Q: The target is a retrotransposon gag domain-containing protein from Cajanus cajan, with this sequence: MTLEKFDGTTDPEEHLDAFVTQISLYTDDEAIMCKVFPTSLRGPALNWFTRLPPGSVDSFTTLSSRFVIQFATSRPHQLTSIALINIRQEKKESLRTFMERFGKMTLSIRNLDPAVAMHHLTTALRGF

The starting binder is a nanobody, numbered sequentially along its chain: EVQLVESGGGLVQAGGSLRLSCVASGINMKDSFIAWYRQPPGNERDWVATILPTLIIYADSVKGRFTVSRDNAKNTLYLQMNSLEPEDTATYYCWDFDKFIWGQGTLVTVSS

Backbone model:
Amino acid sequence: MTLEKFDGTTDPEEHLDAFVTQISLYTDDEAIMCKVFPTSLRGPALNWFTRLPPGSVDSFTTLSSRFVIQFATSRPHQLTSIALINIRQEKKESLRTFMERFGKMTLSIRNLDPAVAMHHLTTALRGF
Amino acid sequence: EVQLVESGGGLVQAGGSLRLSCVASGINMKDSFIAWYRQPPGNERDWVATILPTLIIYADSVKGRFTVSRDNAKNTLYLQMNSLEPEDTATYYCWDFDKFIWGQGTLVTVSS
Repeated sequence: MTLEKFDGTTDPEEHLDAFVTQISLYTDDEAIMCKVFPTSLRGPALNWFTRLPPGSVDSFTTLSSRFVIQFATSRPHQLTSIALINIRQEKKESLRTFMERFGKMTLSIRNLDPAVAMHHLTTALRGF
Repeated sequence: EVQLVESGGGLVQAGGSLRLSCVASGINMKDSFIAWYRQPPGNERDWVATILPTLIIYADSVKGRFTVSRDNAKNTLYLQMNSLEPEDTATYYCWDFDKFIWGQGTLVTVSS
């Protein structure tokens, strides 16, 4: 299998789709898919997988859902406010550019409390 | 109680060979899905090979040089490592997919 390892910094849904496409050449067995899936992971993503409670991964559907939820910061659609925890102003990012990214993410979150958004904004700014 | 114990690590020169063992207790190696991982000094753990019921899959970086085999009578998984390179220097671990446990690891050092 020639799949780029996922470390938690890219789109988890794109990674999952690529994995399923490649593994479908070899098996339809969900138990096998679960056992092969960690071979596509590295760094924080591998650490996450190996620290799951034993028996908590009873199907590939369950595994894939948990994977997407865990790493959903890249392409959030209809996110909860918890998605704001992972957004940070980058080293070379201007305040204007960061505020545009933050604002777009908050618009994607249904029922976002303005006080919660403000709290996350203040923690996300570099230099704070 | 379930345990995995790796052994066979040591110092070897580039181009050399080494065989690692992973001895299982508390589980039946014949029915287990086991993987080899390695952790280079100062780096994250990296996948090496996985043994499945009907096939063995290898990382591209070790394919053709490393071979996994199983001795069910000794409840042991082996990793035969040939044509070793300095980049193969790491602590090698086995991982059991059903019990979600690691062994303690065995250190392999490949000198140039």

A: The structures and binding effects here may be plausible, but all are computed rather than measured.

Q: What does F100V do? In CDR3, the binder's Phe100 rests against target Phe49, Thr50, Leu52 and Pro54.

A: It scores far below the starting design, which remains the incumbent, the best so far. No reliable binding pose emerges. This starting interface probably depends on a patch that valine covers poorly.

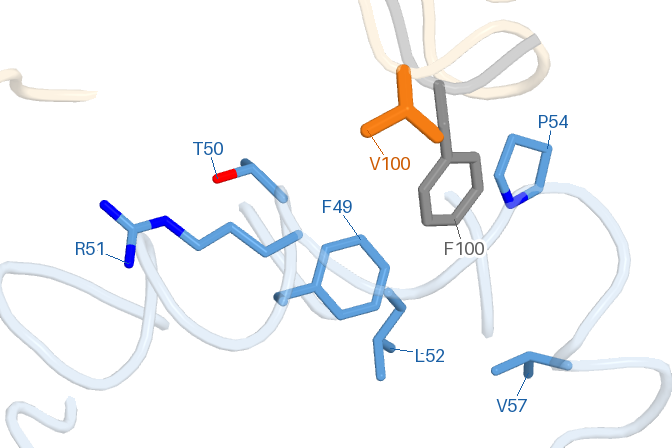
F100V beside target Phe49, Thr50, Leu52 and Pro54, with the old side chain gray, the new one orange and target residues blue. Throughout, dashed lines are the polar contacts of just the one model drawn; only those that persist from model to model count as bonds in the text.

Q: And F33M? The binder's Phe33, in CDR1, lies against target Lys35.

A: That is a poorer predicted binder. Met33 still meets Lys35, and binder Leu55 picks up target Tyr26, so the contacts don't explain the decline.

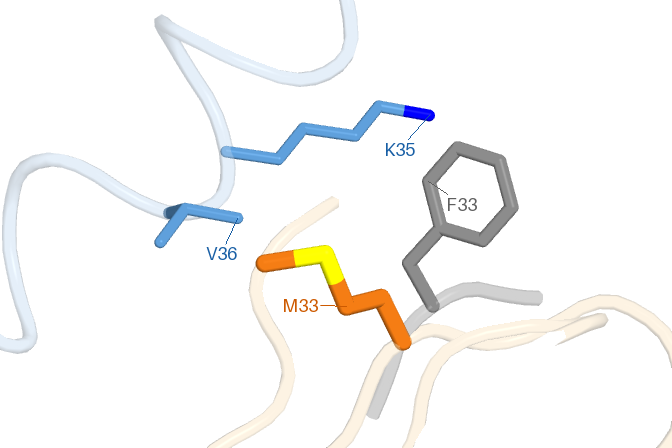
F33M with target Lys35 and Val36.

Q: What about F33R, replacing the same ring beside target Lys35?

A: It is predicted to weaken binding sharply, and the pose becomes uncertain. Arginine brings a positive charge close to the lysine's, so repulsion is a likely cause.

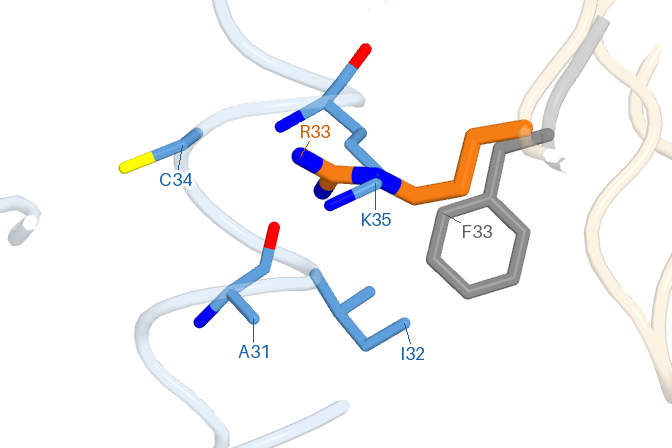
F33R laid onto the earlier pose, near target Ile32, Cys34 and Lys35.

Q: Suppose F33D, P53L and F97K come together. Binder Phe33 and CDR3's Phe97 both touch target Lys35, Phe97 also meets Pro38, and CDR2's Pro53 has no consistent partner.

A: The variant scores far below the incumbent, with no dependable pose. Two charges may be poor substitutes for rings against the lysine's hydrocarbon stem, but the three edits can't be separated.

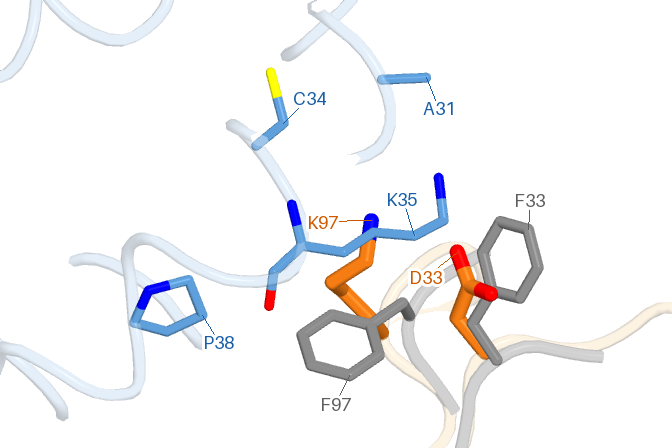
F97K and F33D laid onto the earlier pose, near target Cys34, Lys35 and Pro38.

Q: How do T50N, D98S and K99N fare? The binder's Thr50 grazes target Thr39, its Asp98 forms a salt bridge with Lys35, and its Lys99 brushes Pro54.

A: Together they are predicted to weaken binding. Asn50 skims target Lys35, Val36 and Thr39, while Ser98 and Asn99 only graze Pro54. Binder Tyr37 gains a hydrogen bond to the backbone of target Pro38, but Phe100 leaves Pro54. The lost salt bridge is a plausible contributor.

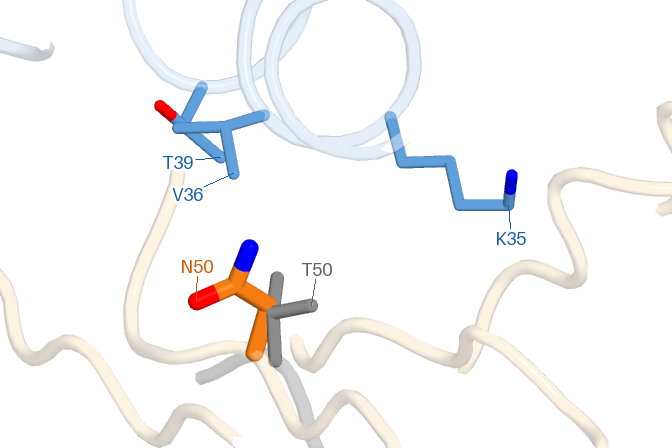
T50N with target Lys35, Val36 and Thr39.

Q: What of I57Y with W95Q? The binder's Ile57, in CDR2, contacts target Val36, and Trp95, in CDR3, contacts target Thr50.

A: This is a much poorer predicted binder, without a trustworthy pose. Tyrosine might crowd its site, or glutamine might leave a gap; the pair alone cannot say which.

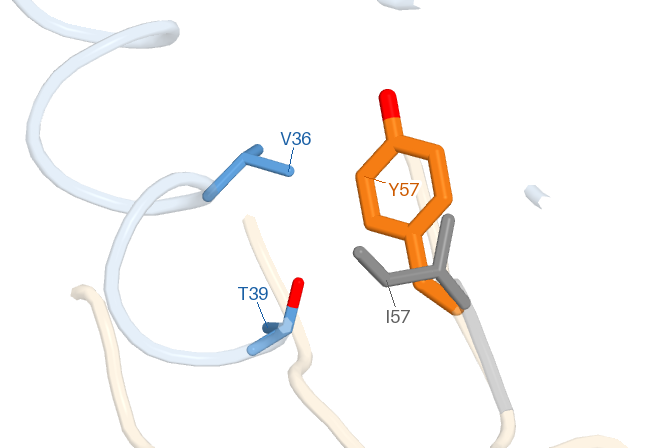
I57Y laid onto the earlier pose, near target Val36 and Thr39.

Q: And W95Q alone, replacing the ring that meets target Thr50?

A: It also scores far below the incumbent and has no convincing pose. This edit suffices for a large drop, probably because a smaller, polar glutamine cannot supply tryptophan's broad packing surface.

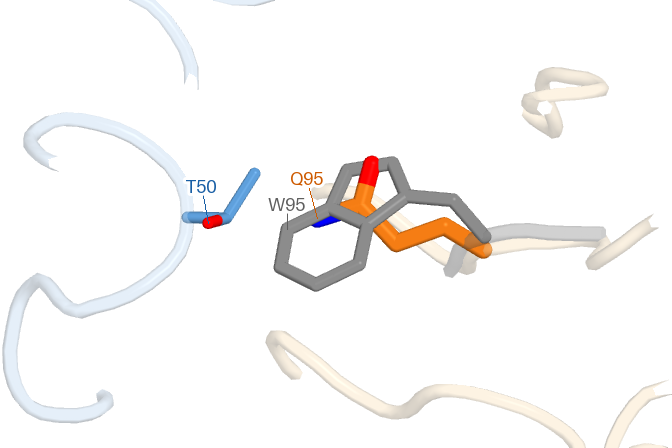
W95Q beside target Thr50.

Q: How about F97Q with F100I? Binder Phe97 covers target Lys35 and Pro38, while Phe100 covers Phe49, Thr50, Leu52 and Pro54.

A: The pair is predicted to weaken binding greatly, leaving the pose unresolved. Removing two rings at once may cost too much nonpolar contact, though neither edit is isolated.

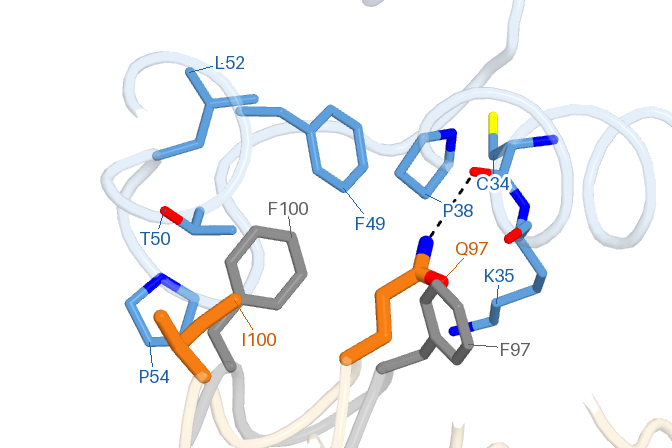
F97Q and F100I with target Lys35, Pro38, Phe49, Thr50, Leu52 and Pro54.

Q: What does K99S do by itself? The binder's Lys99 only brushes target Pro54.

A: It scores below the incumbent. Ser99 brushes Pro54 too, and binder Trp95 adds target Phe49, so the contacts offer no explanation.

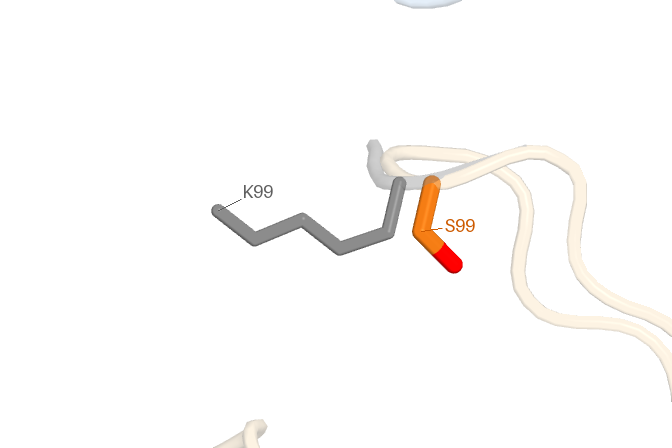
K99S, with no target residue near enough to be drawn.

Q: Consider F33L with I57V, where binder Phe33 meets target Lys35 and Ile57 meets Val36.

A: Predicted binding is much weaker, and no credible pose is found. Both replacements are nonpolar, which suggests that shape matters too, at one position or both.

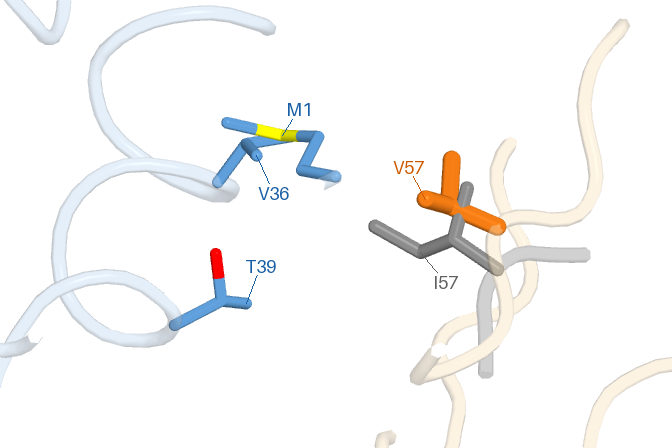
I57V near target Met1, Val36 and Thr39.

Q: And F33V with L55F? Binder Phe33 lies on target Lys35, while Leu55, in CDR2, makes no lasting contact.

A: This is a better predicted binder and becomes the incumbent, with both edits carried forward. Val33 keeps the Lys35 contact, and Phe55 reaches target Ile32. A ring on that hydrophobic side chain could supply a new anchor, although the credit belongs to the pair.

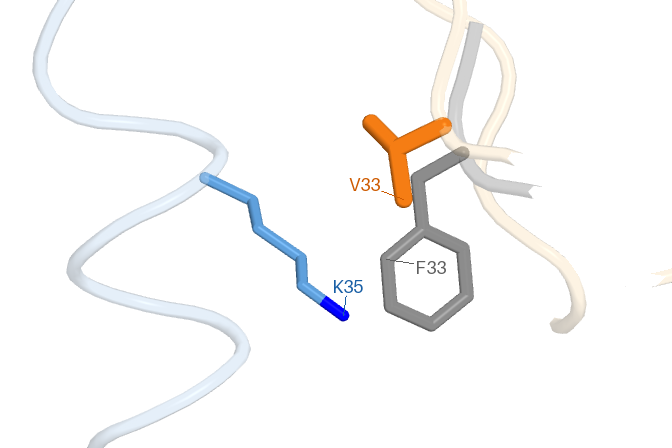
F33V beside target Lys35.

Q: What happens with I34M, I57L and F97V? In this incumbent, CDR1's Ile34 has no regular target contact, Ile57 touches target Val36, and Phe97 touches Cys34, Lys35 and Phe49.

A: The variant scores above the incumbent and replaces it, keeping all three edits. Met34 still has no steady partner, Leu57 spans target Met1, Tyr26 and Val36, and Val97 retains only Lys35. Binder Trp95 gains target Pro38 and Asp98 regains its salt bridge to Lys35, while Phe100 loses Pro54. Wider hydrophobic packing and the charge pair may outweigh the losses.

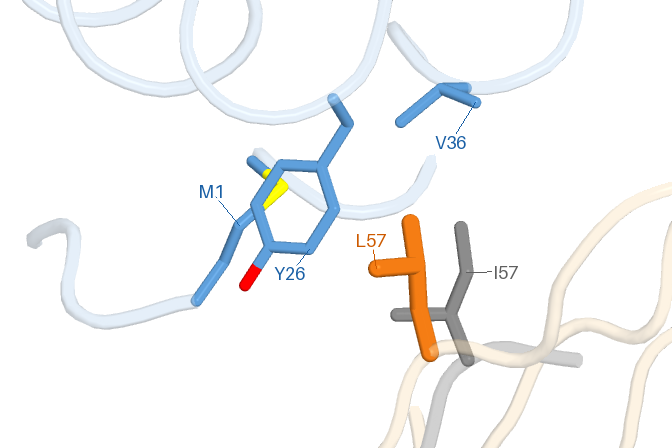
I57L with target Met1, Tyr26 and Val36.

Q: How about L52D, T54S and F100G? The binder's Leu52, in CDR2, sits on target Ile32 and Val36, and Thr54 grazes Ile32. Phe100 meets target Phe49, Thr50 and Leu52.

A: It scores about level with the incumbent, which stays. Asp52 keeps Ile32, while Ser54 and Gly100 have no stable contacts. Binder Phe55 gains target Thr27 and Val36, but Leu57 loses Val36 and Asp60 loses a hydrogen bond to target Thr2. Phe100 is evidently dispensable in this combination, perhaps because CDR2 now carries more of the interface.

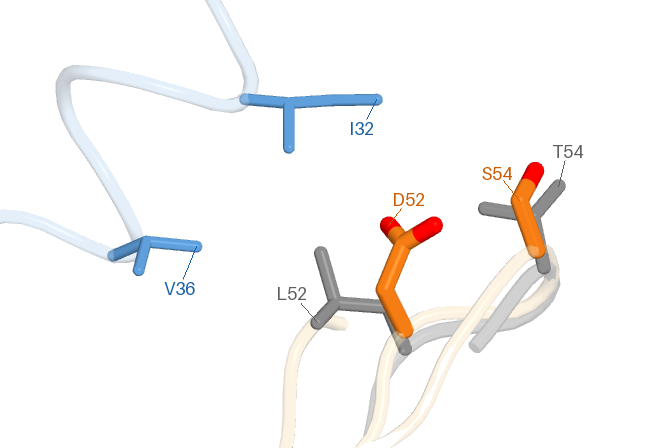
L52D and T54S near target Ile32 and Val36.

Q: What about T50D with F55Y? The binder's Thr50 lightly touches target Thr39, and Phe55 nestles against Tyr26 and Ile32.

A: They are predicted to weaken binding severely, with no reliable pose. Burying either a carboxylate or an added hydroxyl without a hydrogen-bond partner could be costly.

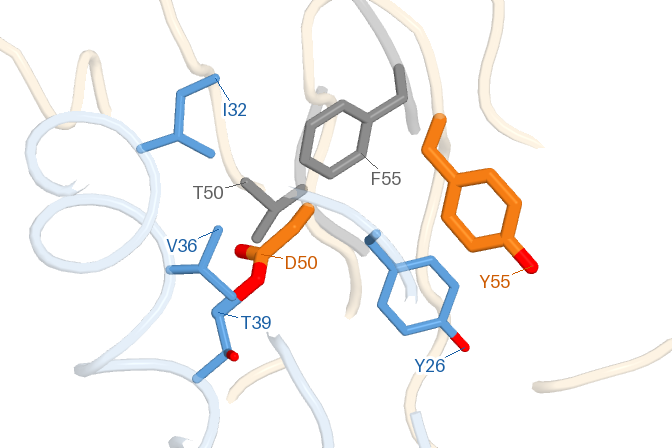
F55Y and T50D with target Tyr26, Ile32, Val36 and Thr39.

Q: And L52A, at the binder leucine that rests on target Ile32 and Val36?

A: It is predicted to strengthen binding and becomes the incumbent. Ala52 only grazes Ile32, but binder Pro53 now settles on that residue, and Phe55 gains target Ile23 and Thr27, although Leu57 loses Val36. A smaller side chain seems to let its neighbors approach, consistent with Phe55 also spreading in the Asp52 variant.

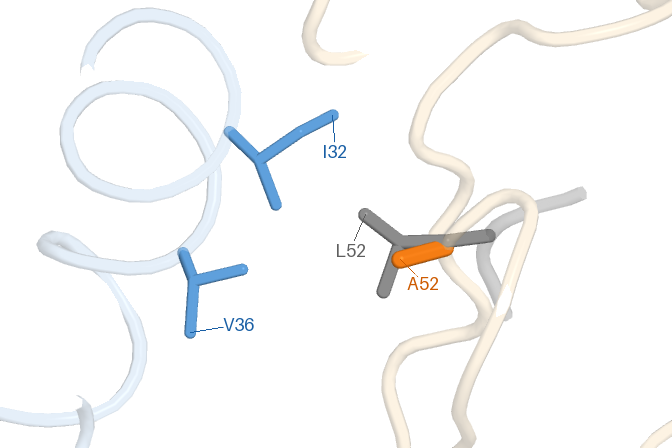
L52A beside target Ile32 and Val36.

Q: What do V33I and L57Q do? Binder Val33 contacts target Lys35, and Leu57 contacts Tyr26.

A: The result is a far poorer predicted binder whose pose is uncertain. Isoleucine may fit the Lys35 site badly, or polar glutamine may be ill suited to packing on Tyr26.

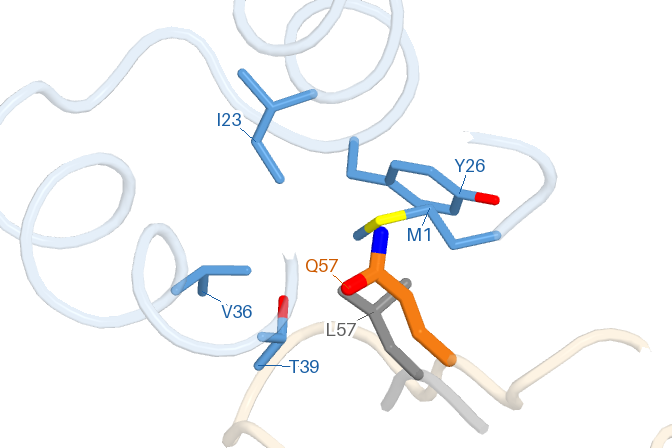
L57Q near target Met1, Ile23, Tyr26, Val36 and Thr39.

Q: And V97E with F100A? Binder Val97 touches target Lys35, while Phe100 touches target Phe49, Thr50 and Leu52.

A: This scores far below the incumbent, and the nanobody shifts position. Glu97 lies against target Thr80 and Ser81, hydrogen bonding to the serine's side chain and backbone, and Ala100 meets Asn111. Binder Tyr37 loses its bond to target Pro38, and Trp95 leaves Pro38 and Phe49. Since glycine was tolerated at 100 in another combination, the charge at 97 is a suspect, though unproven.

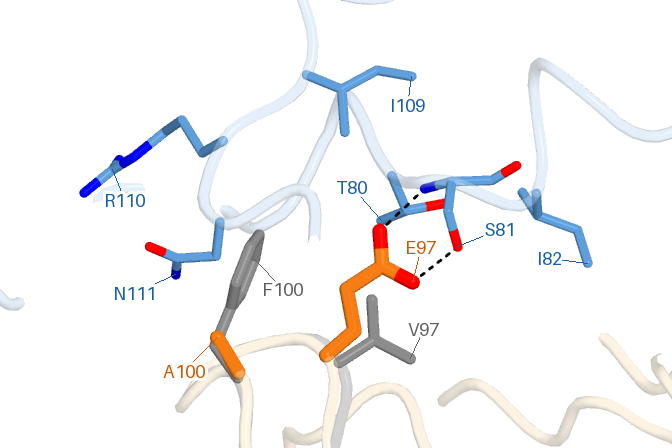
V97E and F100A near target Thr80, Ser81 and Asn111, with the old binder laid onto the new pose.

Q: Which design comes out best overall?

A: The one carrying F33V, I34M, L52A, L55F, I57L and F97V. It scores far above the start and has a confidently predicted interface. Its sequence is: EVQLVESGGGLVQAGGSLRLSCVASGINMKDSVMAWYRQPPGNERDWVATIAPTFILYADSVKGRFTVSRDNAKNTLYLQMNSLEPEDTATYYCWDVDKFIWGQGTLVTVSS

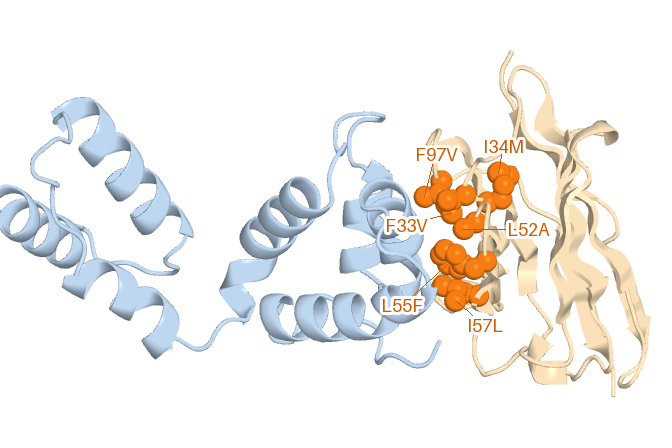
The final complex, with the target pale blue, the binder pale orange and side chains that differ from the start as orange spheres.

Q: What does this target want from a binder?

A: The predictions favor mostly nonpolar packing around one salt bridge. In CDR2, they favor phenylalanine at 55 across target Ile23, Tyr26, Thr27, Ile32 and Val36, leucine at 57 on Tyr26, and a small alanine at 52 that leaves room for binder Pro53 on Ile32. At target Lys35, they favor valines at binder positions 33 and 97, with Asp98 supplying the opposite charge.

Binder Trp95 provides a large ring against target Pro38, Phe49 and Thr50. Phe100 covers target Phe49, Thr50 and Leu52, and seems most important in the starting interface. The framework contributes too: Tyr37 and Glu44 hydrogen bond to the backbone of target Pro38 and Gly43 respectively, Trp47 lies on Thr39, and Trp102 on Thr50.

Single edits argue against arginine or methionine at 33, glutamine at 95, serine at 99 and, at least in the starting design, valine at 100. Combined edits suggest, less firmly, avoiding polar or charged replacements at 50, 55, 57 and 97.